Side-chain replacements in a nanobody against a bacterial PTS galactitol transporter subunit IIA

Target sequence: MSSETVQSGAPQSGTPVLRRKVTVVNTRGLHARAAAKLVTLAERYSACMNIVHDGQSVPACSIMGLMMLGAGKGSTITVEAEGWDAREALDGVAGLIEAGFHED

Starting nanobody, numbered sequentially and not by an antibody scheme: EVQLVESGGGLVQPGRSLTLSCAASGSTFDDYVDGWYRQAPGKQRELVAAIDDDISAYADSVKGRFTISRDNAKNSIYLQMNSLRPEDTALYYCARMLFGGGYTLYWGQGTQVTVSS

All structures and effects on binding are a model's predictions, plausible but unmeasured.

1. Phenylalanine in place of Ala57 in CDR2, with methionine in place of Leu105 in CDR3, sharply decreases predicted affinity. Ala57 originally rests against target Met64, and Leu105 grazes target Met68. The variant has no reliable modelled placement, so contacts cannot show which replacement is responsible. The starting design remains the reference, the best design so far.

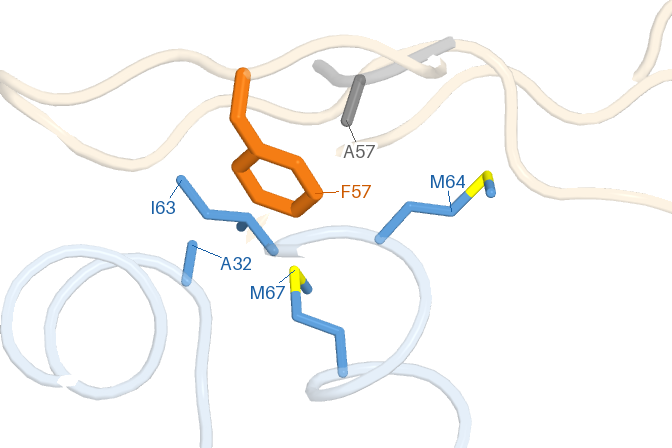
Phenylalanine in place of Ala57 near target Ile63, Met64 and Met67, with the old side chain gray, the new orange and target residues blue. Each close-up shows one of several predicted models, with close polar atoms joined by dashes; the text follows the consensus of the predictions, so the two can differ.

2. With methionine in place of Ala59 in CDR2 and proline in place of Gly101 in CDR3, predicted affinity increases. Both positions touch the target only lightly, before and after. However, binder Gly100 gains backbone hydrogen bonds to target Gly70 and Ser75, and binder Met97 reaches target Leu69. Proline may stiffen the loop in a useful shape. Both replacements enter the reference.

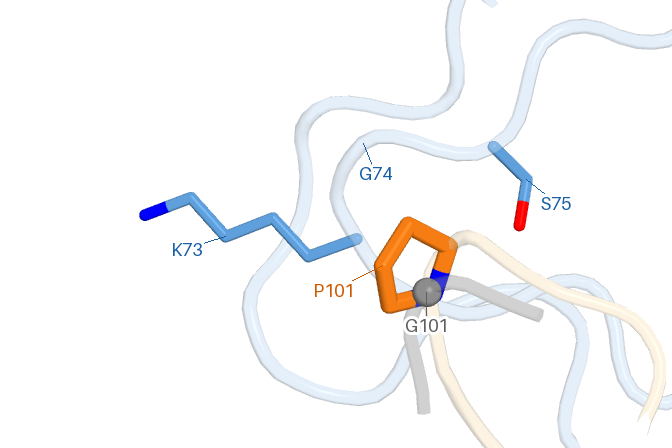
Proline in place of Gly101, beside target Lys73, Gly74 and Ser75.

3. Serine in place of Gly102 and glycine in place of Tyr103, both in CDR3, are computed to be favorable. The tyrosine lies against target Asp54, Gln56 and Leu69, whereas both new residues merely skim the area around target His53 and Asp54. Binder Ala50 gains contact with target Met64, but binder Asp53 loses its salt bridge to target Arg28. These contacts do not readily explain the gain. Both replacements are kept.

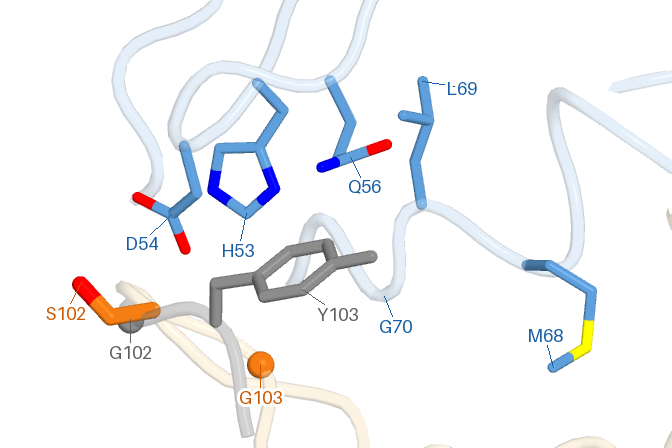
Serine in place of Gly102 and glycine in place of Tyr103, near target His53, Asp54, Gln56 and Leu69.

4. Glutamine in place of Asp52 in CDR2 increases predicted affinity. It keeps the hydrogen bond to the backbone of target Ala32 and trades contact with target Met67 for His31. Binder Asp53 regains its salt bridge and binder Ile55 meets target Arg33, although CDR3 loses hydrogen bonds to target Ser75. The longer, neutral side chain may fit better at the start of this target helix. Gln52 joins the reference.

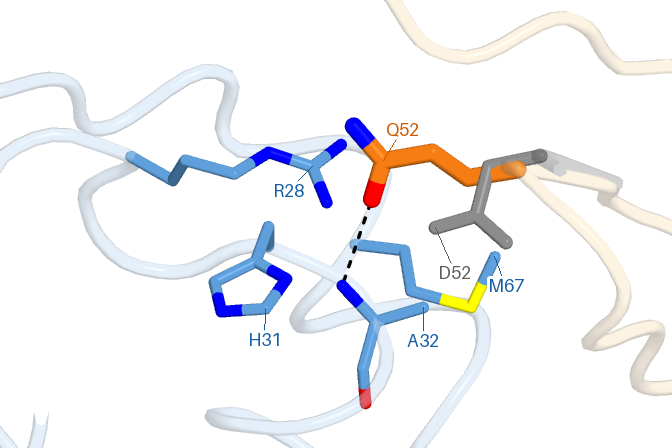
Glutamine in place of Asp52, with target Arg28, His31, Ala32 and Met67.

5. Leucine in place of Met97 and lysine in place of Ser102, both in CDR3, are computed to be unfavorable. Leucine keeps contact with target Met68 and Gly70 but misses Leu69. In the reference, Ser102 and the Gly103 backbone hydrogen-bond to target Asp54; lysine simply lies against it, and both bonds disappear. An opposite charge nearby does not guarantee a salt bridge. Neither replacement is kept.

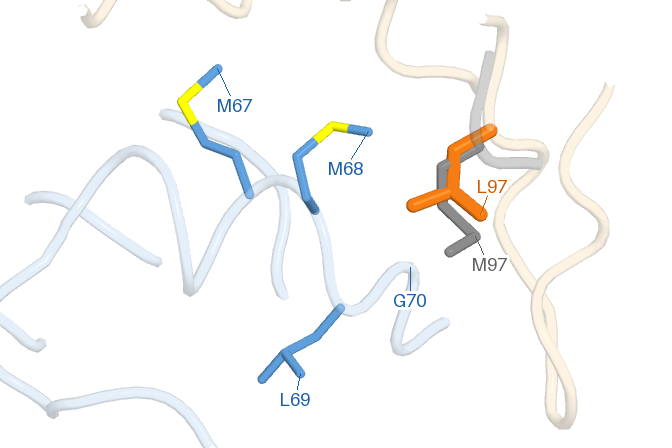
Leucine in place of Met97, beside target Met68, Leu69 and Gly70.

6. With glutamate in place of Ser102 and leucine in place of Gly103, predicted affinity decreases. Glutamate finds no lasting partner and may be repelled by target Asp54, which leucine touches without hydrogen bonding. Backbone bonds from binder Gly100 to target Gly72 and from binder Pro101 to target His53 also vanish, suggesting that CDR3 shifts. The reference stands.

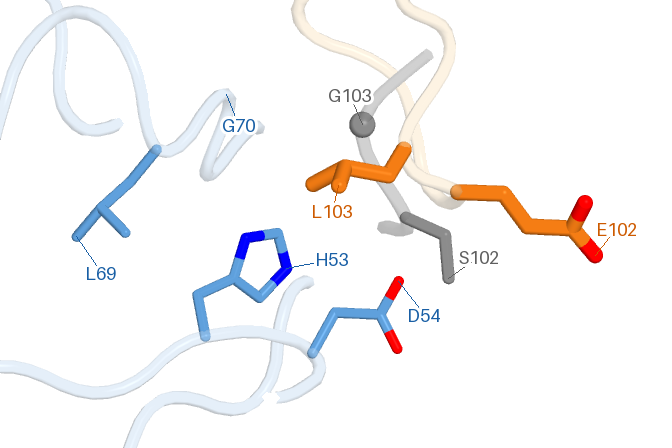
Glutamate in place of Ser102 and leucine in place of Gly103, near target His53 and Asp54.

7. Serine in place of Gln52 and valine in place of Ala57, both in CDR2, greatly decrease predicted affinity. Serine loses the hold on target His31 and Ala32, while valine adds target Ile63 to its Met64 contact. Binder Ile55 and Phe99 also part from target Arg33 and Ala71, respectively. This trial alone cannot separate the replacements, and both are dropped.

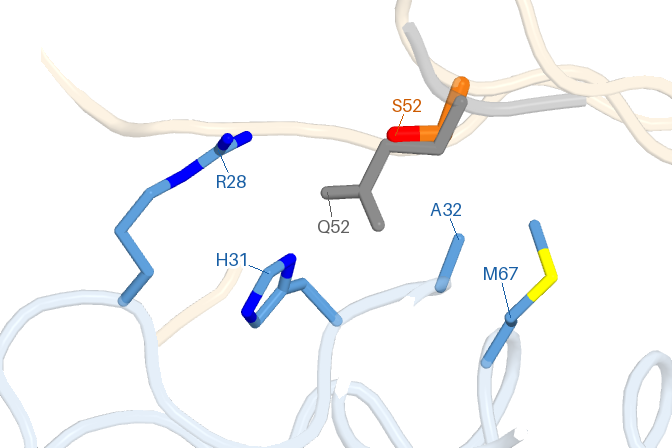
Serine in place of Gln52, near target His31, Ala32 and Met67.

8. Methionine in place of Ile51 and tryptophan in place of Ala57, also in CDR2, are computed to be strongly unfavorable. Position 51 loses its faint contact with target Met67. Tryptophan spreads over target Ala32, Ile63, Met64 and Met67, yet binder Ile55 and Phe99 lose the same contacts as in trial 7. The ring may gain its contacts by displacing others, though its effect is not isolated. The reference is unchanged.

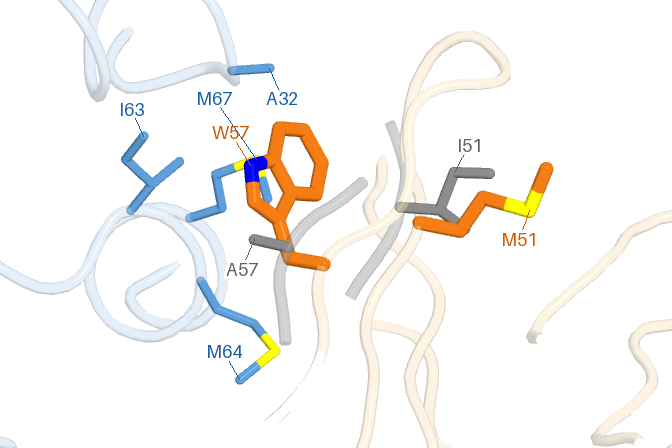
Methionine in place of Ile51 and tryptophan in place of Ala57, with target Ala32, Ile63, Met64 and Met67.

9. Serine in place of Gln52, now alone, decreases predicted affinity steeply. Serine only brushes target Ala32 and Met67, apparently too short to make the backbone hydrogen bond or reach target His31. This replacement could account for the loss in trial 7, leaving the effect of valine at binder position 57 unresolved. Gln52 stays.

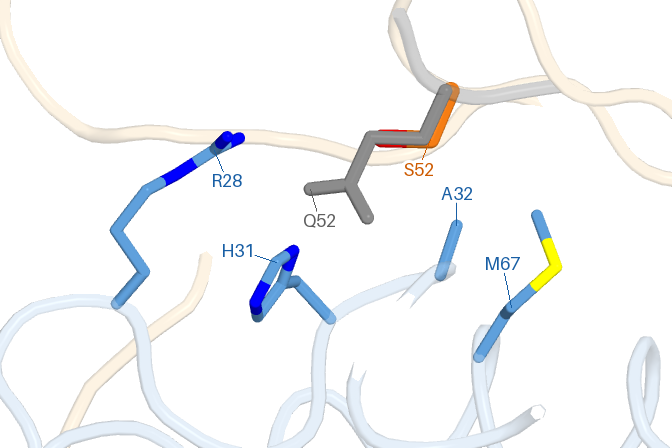
Serine in place of Gln52, with target Arg28, His31, Ala32 and Met67.

10. Glutamate in place of the binder's Asp54 in CDR2 leaves predicted affinity about the same. The aspartate forms a salt bridge with target Arg33, whereas glutamate has no steady partner. That bridge may contribute little, as often happens when water competes for both charges. The reference keeps aspartate.

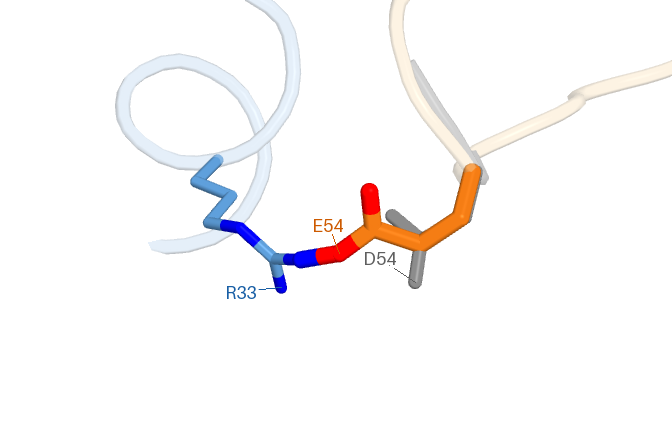
Glutamate in place of binder Asp54, beside target Arg33.

11. Proline in place of Asp53 in CDR2, together with valine in place of Ala95 in CDR3, brings a large decrease in predicted affinity. Valine meets target Met68 more fully than alanine does, but proline gives up the salt bridge to target Arg28. Lost charge, a constrained backbone or crowding by valine could each contribute. Neither replacement is carried forward.

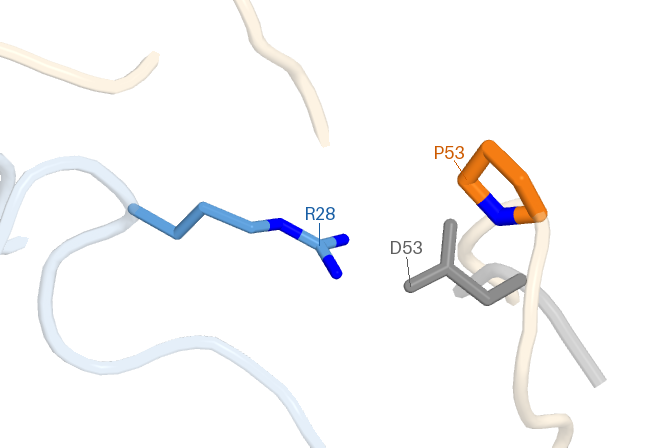
Proline in place of Asp53, beside target Arg28.

12. Asparagine in place of Gln52 is computed to be highly unfavorable. The same amide, on a chain one carbon shorter, loses contact with target His31 and the hydrogen bond to target Ala32. Binder Asp53 loses its salt bridge, and binder Ile55 moves from target Arg33 to Met67. Reach seems important: aspartate does make the hydrogen bond, but of the four residues tried, only glutamine also lies against His31. It remains in the reference.

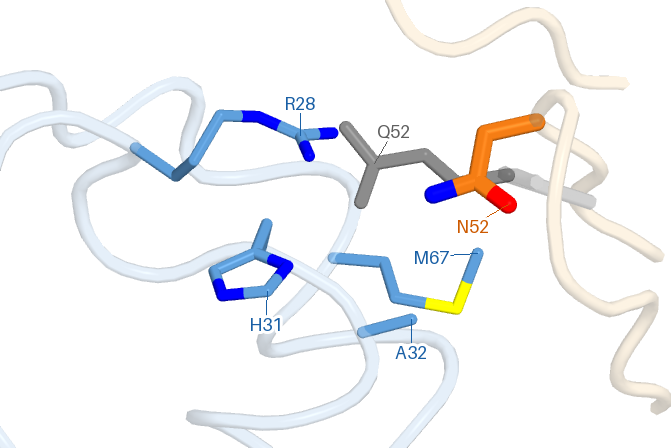
Asparagine in place of Gln52, with target Arg28, His31, Ala32 and Met67.

13. With methionine in place of Ala50 in CDR2 and glutamine in place of Pro101 in CDR3, predicted affinity decreases sharply. Methionine extends beyond target Met68 to Met64 and Met67, but binder Val33 and Tyr37 lose Met68, and binder Met97 loses target Leu69, which suggests crowding. Glutamine also forfeits proline's backbone bond to target His53 and its contact with target Gly74. Both replacements are discarded.

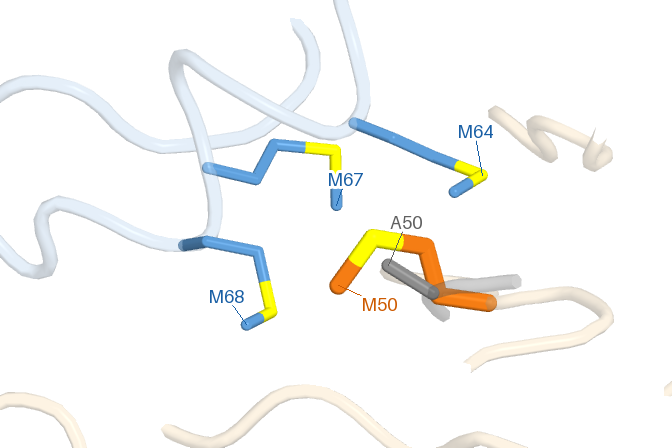
Methionine in place of Ala50, among target Met64, Met67 and Met68.

14. Tryptophan in place of Asp31 in CDR1 and asparagine in place of Gly100 in CDR3 decrease predicted affinity. Tryptophan leans on target Arg28 but cannot replace the salt bridge. Asparagine loses the backbone bonds to target Gly70 and Gly72, which may depend on glycine's flexibility, and binder Gly103 loses its bond to target Asp54. Either replacement could be responsible, and the reference holds.

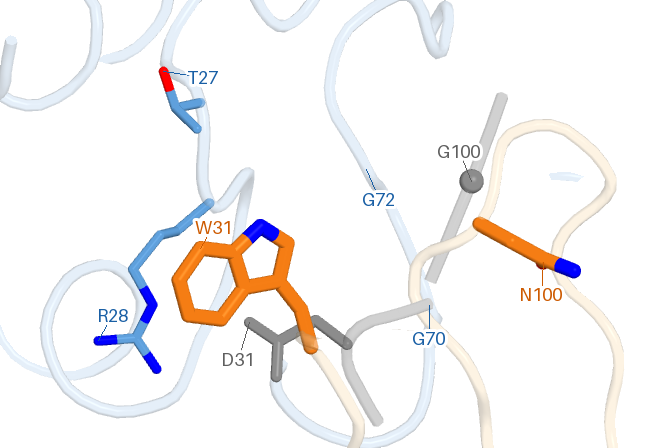
Tryptophan in place of Asp31 and asparagine in place of Gly100, with target Arg28, Gly70 and Gly72.

15. Isoleucine in place of Tyr58 in CDR2 and glycine in place of Leu105 in CDR3 are computed to be unfavorable. Position 58 still grazes target Met64, while position 105 loses its light touch on target Met68. Further away, binder Gln52 fits less closely against target Ala32, and binder Met97 loses target Leu69 and Gly70. The original residues may support the loops indirectly, and both stay.

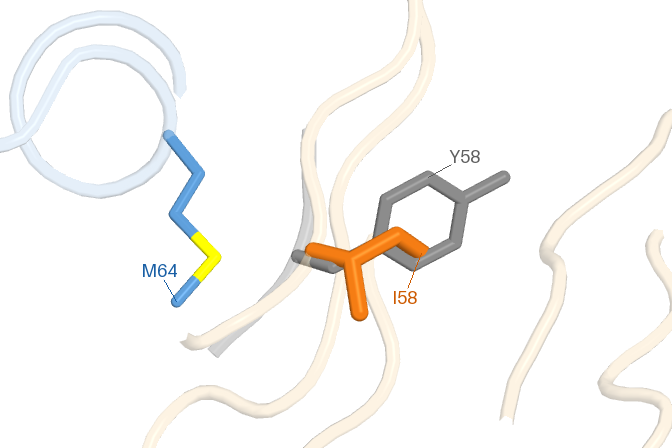
Isoleucine in place of Tyr58, near target Met64.

16. Alanine in place of Met59 restores the starting residue and leaves predicted affinity essentially unchanged. Either side chain makes only glancing contact with target Met64. This suggests that Pro101 supplies most of the gain in trial 2. The reference retains methionine.

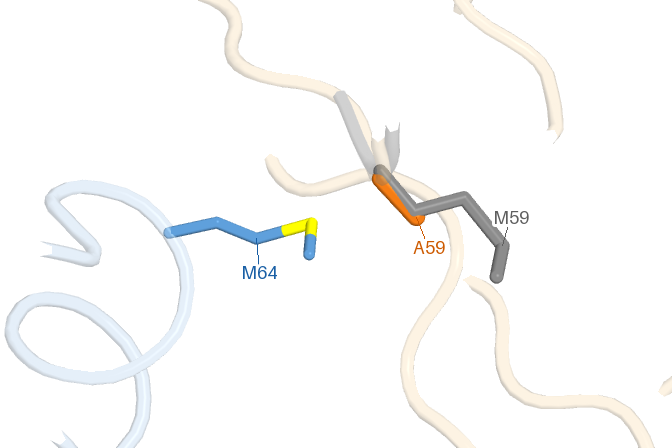
Alanine in place of Met59, near target Met64.

The best design in the series is that of trial 4, carrying Gln52, Met59, Pro101, Ser102 and Gly103. Its modelled interface is confident, and its predicted affinity is far above that of the start.

Final sequence: EVQLVESGGGLVQPGRSLTLSCAASGSTFDDYVDGWYRQAPGKQRELVAAIQDDISAYMDSVKGRFTISRDNAKNSIYLQMNSLRPEDTALYYCARMLFGPSGTLYWGQGTQVTVSS

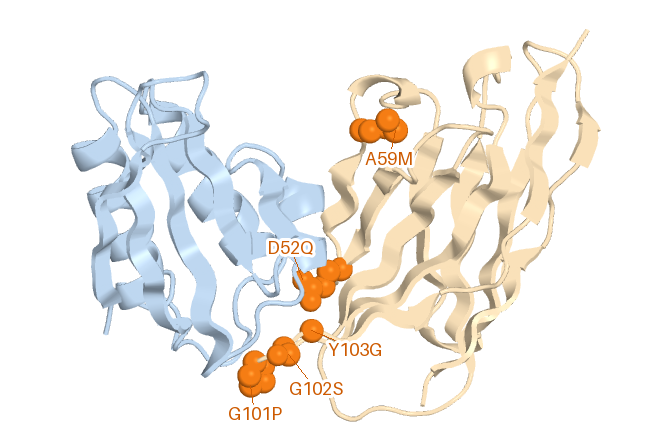
The final complex, with the target pale blue, the binder pale orange and side chains that differ from the start as orange spheres.

The predictions favor a binder that covers the target's helical Met64, Met67 and Met68 with hydrophobic side chains: Val33, Ala50, Ala57 and Met97, plus framework Tyr37 and Leu47. Large residues at binder positions 50 and 57 seem best avoided, although they are tested only alongside other replacements.

The clearest preference is for glutamine at binder position 52, reaching target His31 and the Ala32 backbone; every shorter residue tried lowers predicted affinity. The favored designs also pair binder Asp31 and Asp53 with target Arg28, while the salt bridge to target Arg33 appears dispensable.

In CDR3, the predictions favor Phe99 against the target loops around Leu30 and Gly70, followed by compact Gly100, Pro101, Ser102 and Gly103. These hydrogen-bond, mostly through their backbone, to target Gly70, Gly72, His53 and Asp54. Bulk that adds local contact at the expense of these bonds is best avoided.